The target was an RmlD-like substrate binding domain-containing protein.

Target sequence: MLYPQVTICRMPLMFGTAPAQSSRFIQPFIRVLRSHQPLALFTDEWRTPVSATTAAQGLLLALNHPGELFHLGGKERISRYQFGQLMAESLHLPTELIQPARQQDVPMAAPRPQDVSLDSSKAFSLGYNPPSLQTQLQALQGQV

Starting antibody Fv, with heavy (HC) and light (LC) chains each numbered sequentially: VH: QVQLQESGPGLVKPSETLSLTCTVSGFSITKYNWHWVRQAPGKGLEWLGVIHVGGGTIYNTPFTSRLTISVDTSKNQFSLKLSSVTAADTAVYYCARRGNMAFDHWGQGTLVTVSS VL: EIVLTQSPDFQSVTPKEKVTITCRASQSVMSILHWYQQKPDQSPKLLIKHASTLVSGIPSRFSGSGSGTDFTLTINSLEAEDAATYYCQQRFDIPVTFGQGTKLEIK

All structures were predicted by computer, and the effects described were calculated from their interfaces rather than measured.

## Mutant 1: HC Gly99 and LC Ser31

The predicted effect of HC p.Gly99Glu with LC p.Ser31Arg, judged against the starting design, was a large reduction in binding. The glycine had grazed target Thr95 and Glu96, and the serine had hydrogen-bonded to target Gln134. The mutant could not be placed reliably on the target, and neither substitution could be blamed alone.

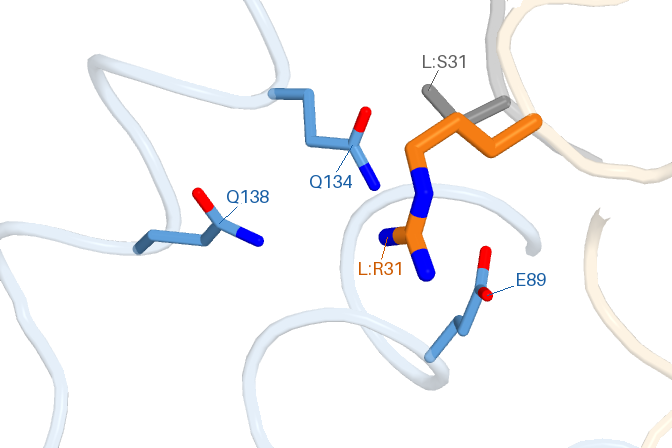
LC p.Ser31Arg, with the old side chain in gray, the new one in orange, and target Glu89, Gln134 and Gln138 in blue. Here and below, any dashes link polar atoms that lie close in one sampled model; the text follows the consensus of the predictions, so the two can differ.

## Mutant 2: LC Phe92

LC p.Phe92Tyr amounted to a downgrade in predicted binding. The phenylalanine, in CDR-L3, had rested against target Ile78 and Gln82. An added hydroxyl may have been awkward to bury there, but the mutant's pose was too uncertain to tell.

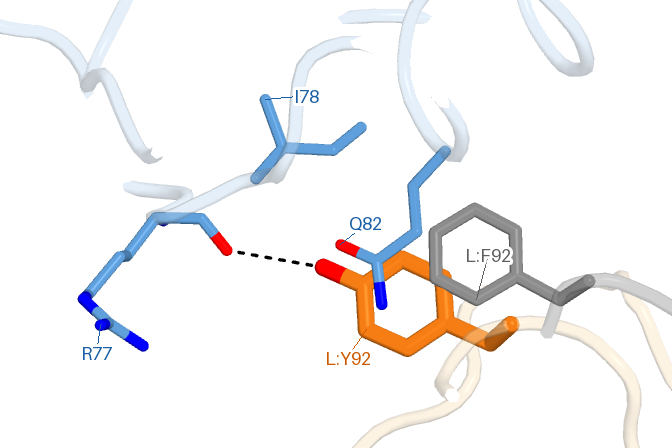
LC p.Phe92Tyr beside target Arg77, Ile78 and Gln82.

## Mutant 3: LC Phe92

The binder was altered by LC p.Phe92Met, and its modelled grip loosened greatly. No dependable pose emerged. Methionine is hydrophobic too, so perhaps its flexible, unbranched chain was the wrong shape to replace the ring against target Ile78 and Gln82.

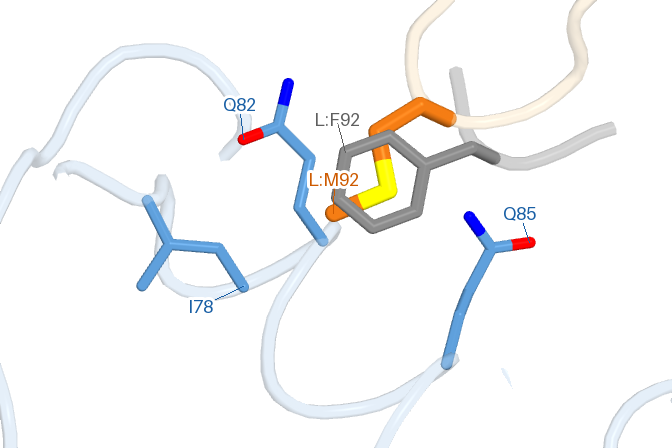
LC p.Phe92Met with target Ile78, Gln82 and Gln85.

## Mutant 4: HC Asn33

Against the incumbent, still the starting design, HC p.Asn33His sharply reduced predicted binding. This CDR-H1 asparagine had touched target Glu96 and hydrogen-bonded to its backbone. A rigid imidazole might not reproduce the amide's bonding geometry, though there was no trustworthy pose in which to check.

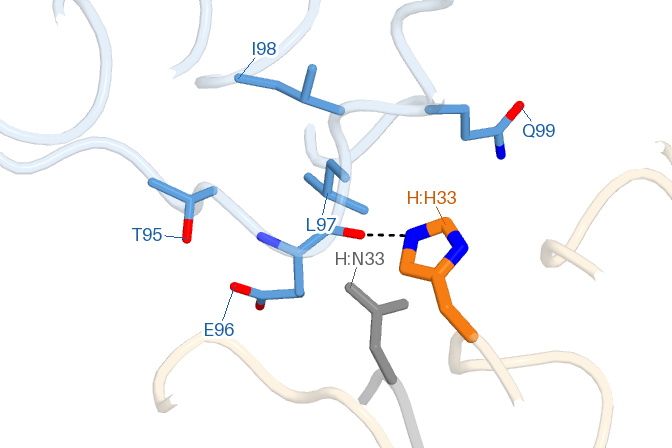
HC p.Asn33His alongside target Thr95 through Gln99.

## Mutant 5: LC Met30

LC p.Met30Phe was a major upgrade to predicted binding, and the mutant became the incumbent. In CDR-L1, the ring kept methionine's contacts with target Glu76 and Leu86 and also reached Gln134, probably filling that patch more completely. Elsewhere, HC Asn33 gained a hydrogen bond to the target's Ile98 backbone, HC Arg98 gained one to target Gln85, and HC Ile58 met target Ala101.

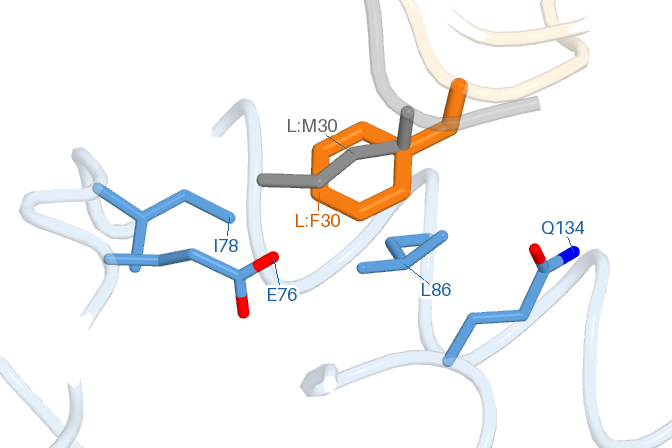
LC p.Met30Phe among target Glu76, Ile78, Leu86 and Gln134.

## Mutant 6: HC Asn33 and LC Phe92

With HC p.Asn33Met and LC p.Phe92Tyr, the modelled grip became far looser, and no convincing pose remained. Methionine's side chain could not supply the asparagine's hydrogen bonds to the target backbone at Glu96 and Ile98, while tyrosine had already fared poorly alone. Both may have contributed.

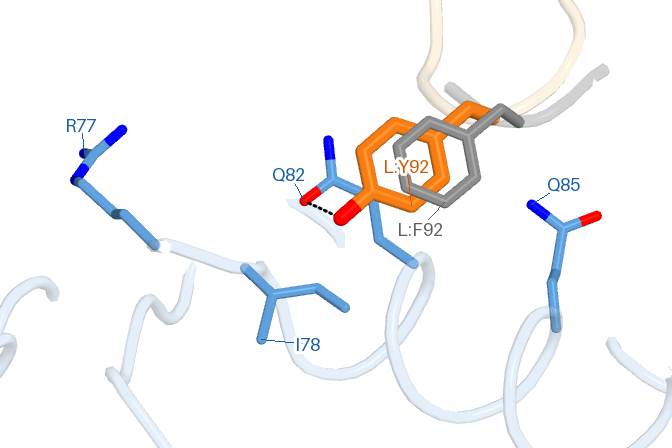
LC p.Phe92Tyr near target Arg77, Ile78, Gln82 and Gln85.

## Mutant 7: HC Asn33

The computed effect of HC p.Asn33Gln on binding was about neutral, and the incumbent stayed. The longer amide preserved the bonds to the target backbone at Glu96 and Ile98, which may explain the tolerance. HC Asn100 lost hydrogen bonds to target Thr95, and HC Ile58 left target Ala101, at no evident net cost.

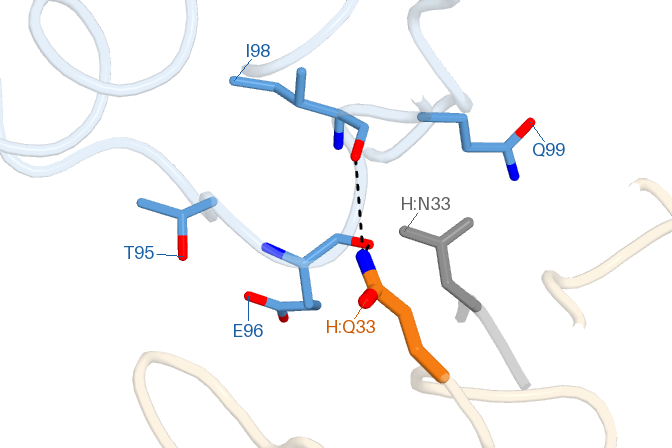
HC p.Asn33Gln with target Thr95, Glu96, Ile98 and Gln99.

## Mutant 8: LC Phe92

LC p.Phe92Leu counted as a neutral substitution for predicted binding and was not kept. Leucine held on to target Gln82 but gave up Ile78. Neighbouring side chains may have compensated, since LC Phe30 picked up target Ile78 and LC Ile32 reached target Leu86.

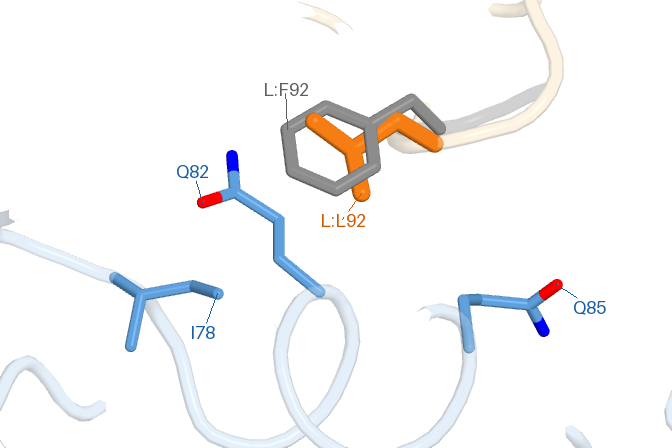
LC p.Phe92Leu beside target Ile78, Gln82 and Gln85.

## Mutant 9: HC His52

HC p.His52Phe altered CDR-H2 and tightened the modelled grip, giving a new incumbent. Histidine had touched and hydrogen-bonded to target Gln99, whereas phenylalanine lay across both Gln99 and Pro100. Aromatic rings sit well on proline, which plausibly outweighed the loss of that bond and of some nearby contacts, including the bond from HC Asn33 to the target's Ile98 backbone.

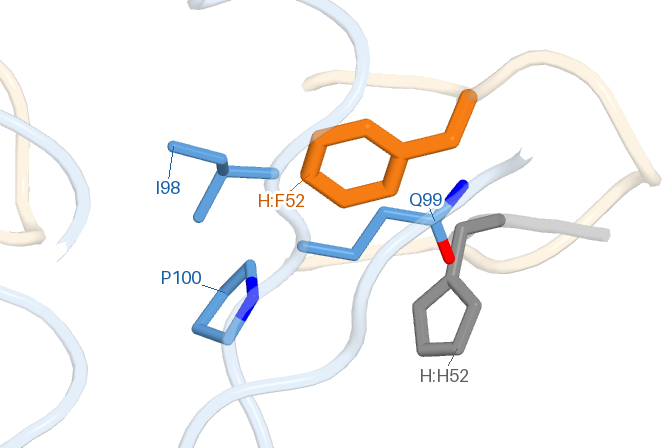
HC p.His52Phe with target Ile98, Gln99 and Pro100.

## Mutant 10: LC Phe30

Judged against the incumbent, LC p.Phe30Leu brought a large reduction in predicted binding. The ring had by now spanned target Glu76, Leu86 and Leu133, of which leucine reached only Glu76. LC Ile32 also came away from target Gln85 and Glu89. New hydrogen bonds from the CDR-L3 backbone to target Gln85 apparently could not replace the lost packing.

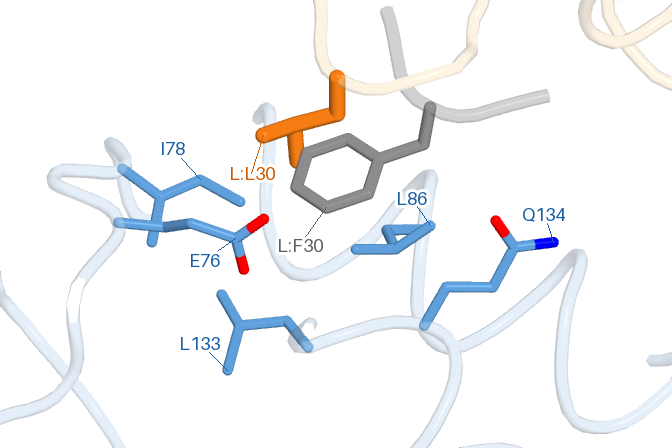
LC p.Phe30Leu among target Glu76, Ile78, Leu86, Leu133 and Gln134.

## Mutant 11: LC Arg91

LC p.Arg91Trp was a downgrade to computed binding. This CDR-L3 arginine had formed a salt bridge with target Glu89, hydrogen-bonded to Gln85 and leaned on Thr95. Tryptophan bonded to target Tyr81 and, through its backbone, to Gln85, but offered no charge. The missing salt bridge probably mattered, as may the hydrogen bonds to target Thr95 that HC Arg98 and HC Asn100 lost.

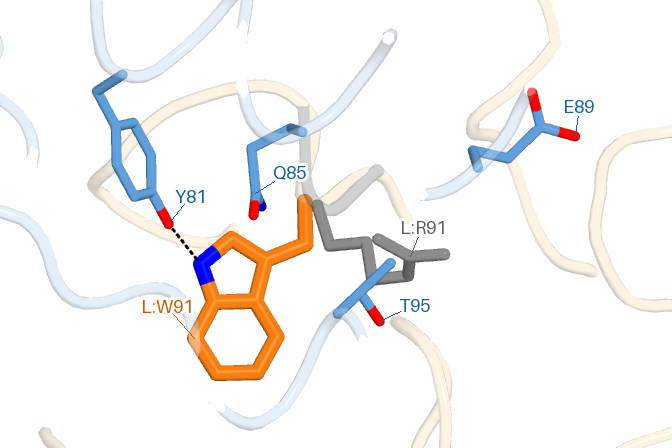
LC p.Arg91Trp with target Tyr81, Gln85, Glu89 and Thr95.

## Mutant 12: HC Phe52 and HC Val53

The binder received HC p.Phe52Tyr and HC p.Val53Ser, and its predicted grip stayed much as it was, so neither was kept. Tyrosine covered target Gln99 and Pro100 as phenylalanine had. Serine only brushed target Gln99, to which the valine's backbone had hydrogen-bonded, suggesting that this bond was dispensable.

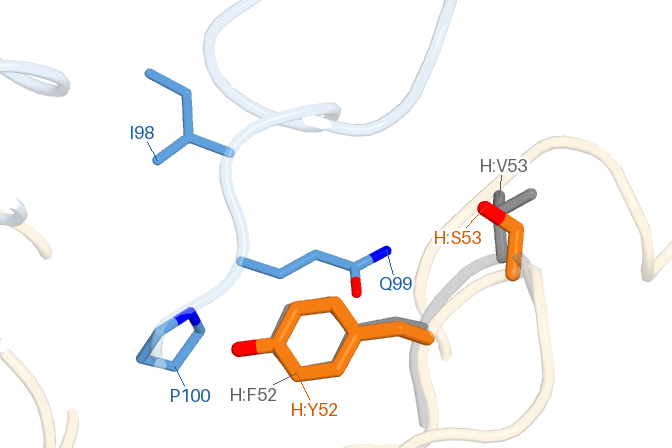
HC p.Phe52Tyr and HC p.Val53Ser beside target Ile98, Gln99 and Pro100.

## Mutant 13: HC Gly99

The effect of HC p.Gly99Arg was a reduction in expected binding. The glycine had scarcely met target Glu96, and arginine found no stable partner on the target. Its neighbours HC Arg98 and HC Asn100 lost hydrogen bonds to target Thr95, although HC Met101 gained packing on target Gln85 and Thr95. The added bulk seemed to have rearranged CDR-H3.

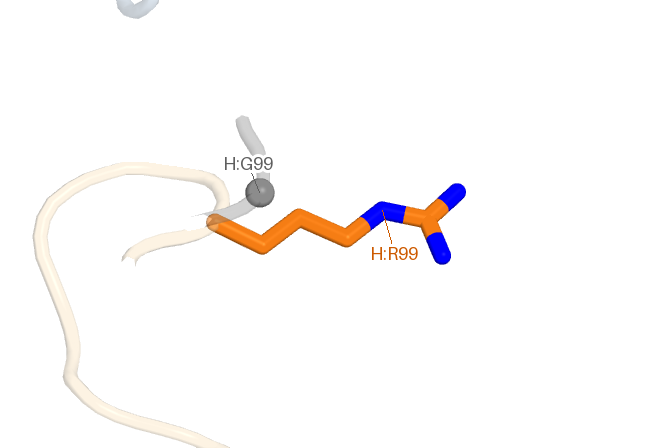
HC p.Gly99Arg, with no target residue near enough to draw.

## Mutant 14: HC Asn33 and HC Ile58

Together, HC p.Asn33Gln and HC p.Ile58Phe were an upgrade to predicted binding, and both entered the incumbent. Glutamine kept the bond to the target's Glu96 backbone, packed against that residue and restored the bond to the Ile98 backbone. In CDR-H2, phenylalanine took over isoleucine's contact with target Pro100. HC Arg98 gained a bond to the target's Thr95 backbone, while HC Val53 and HC Asn100 lost bonds to target Gln99 and Thr95, respectively. Glutamine's earlier neutrality hinted at a role for the ring, but the background had since changed, so the credit belonged to the pair.

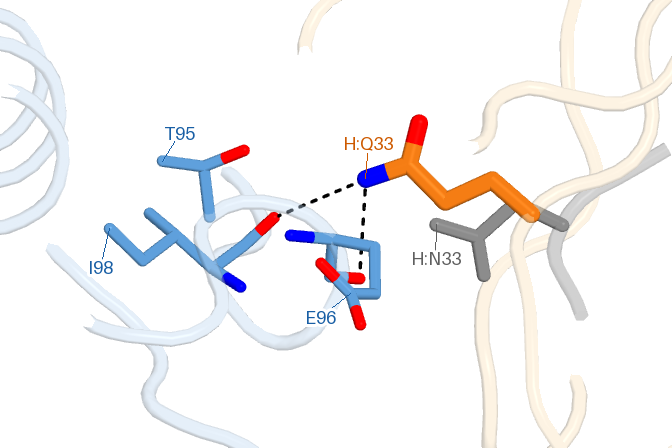
HC p.Asn33Gln alongside target Thr95, Glu96 and Ile98.

## Mutant 15: HC Arg98 and LC Arg91

Altering the binder by HC p.Arg98His and LC p.Arg91Tyr loosened its modelled grip. Histidine still touched target Glu96 but lacked the arginine's hydrogen bonds to Thr95. Tyrosine bonded to target Gln85 through its backbone, and the salt bridge to Glu89 was gone. Either loss could have been responsible.

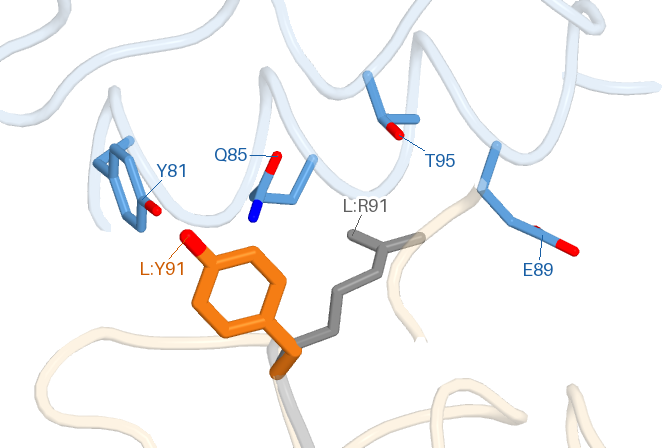
LC p.Arg91Tyr near target Tyr81, Gln85, Glu89 and Thr95.

## Mutant 16: LC Phe92

Relative to the incumbent, LC p.Phe92Arg greatly reduced predicted binding. Arginine stayed against target Gln82 and added a hydrogen bond to it, but lost Ile78, and LC Arg91 no longer bonded to target Gln85. Since leucine had shed the same isoleucine contact harmlessly, a charge beside a nonpolar patch seemed the likelier problem.

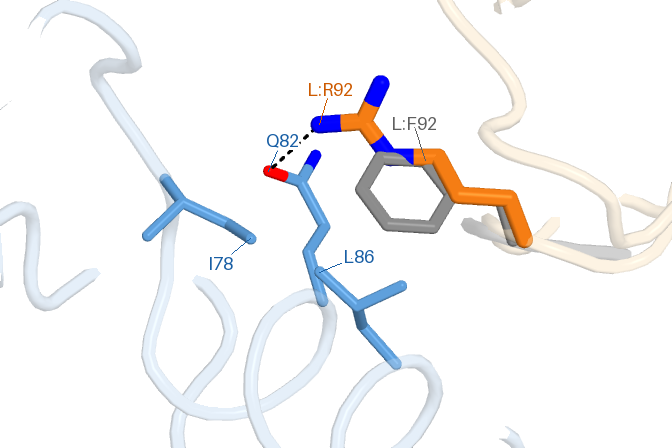
LC p.Phe92Arg with target Ile78, Gln82 and Leu86.

## The final design and the target's preferences

The best design was mutant 14, carrying LC p.Met30Phe, HC p.His52Phe, HC p.Asn33Gln and HC p.Ile58Phe. It was predicted to bind far better than the start, with a confidently modelled interface.

Final sequence: VH: QVQLQESGPGLVKPSETLSLTCTVSGFSITKYQWHWVRQAPGKGLEWLGVIFVGGGTFYNTPFTSRLTISVDTSKNQFSLKLSSVTAADTAVYYCARRGNMAFDHWGQGTLVTVSS VL: EIVLTQSPDFQSVTPKEKVTITCRASQSVFSILHWYQQKPDQSPKLLIKHASTLVSGIPSRFSGSGSGTDFTLTINSLEAEDAATYYCQQRFDIPVTFGQGTKLEIK

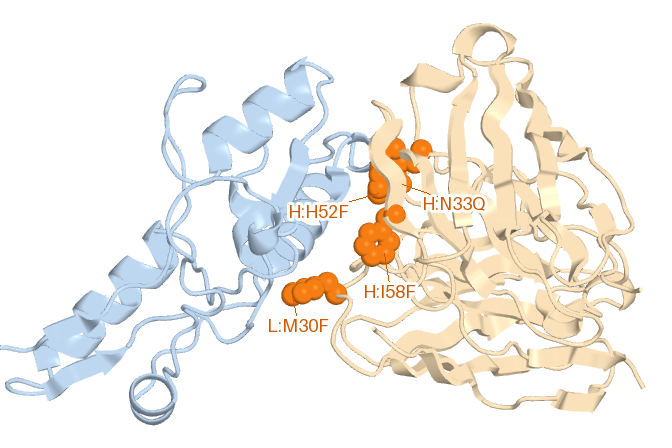
The final complex, with the target in pale blue, the binder in pale orange and the side chains that differ from the start as orange spheres.

The predictions favored aromatic rings at two patches: LC Phe30 against target Glu76, Leu86 and Leu133, and HC Phe52 against target Gln99 and Pro100, where HC Phe58 joined it as part of a paired change. They also favored an amide at HC position 33 to bond with the target backbone, and arginine at LC position 91 to pair with target Glu89. HC Arg98, bonded to target Thr95, looked worth keeping, though it was never changed alone. LC position 92 did best with phenylalanine or leucine against target Gln82.

The predictions argued against leucine or methionine at LC position 30, histidine at HC position 33, an aromatic ring in place of LC Arg91, a long charged side chain in place of HC Gly99, and tyrosine, methionine or arginine at LC position 92.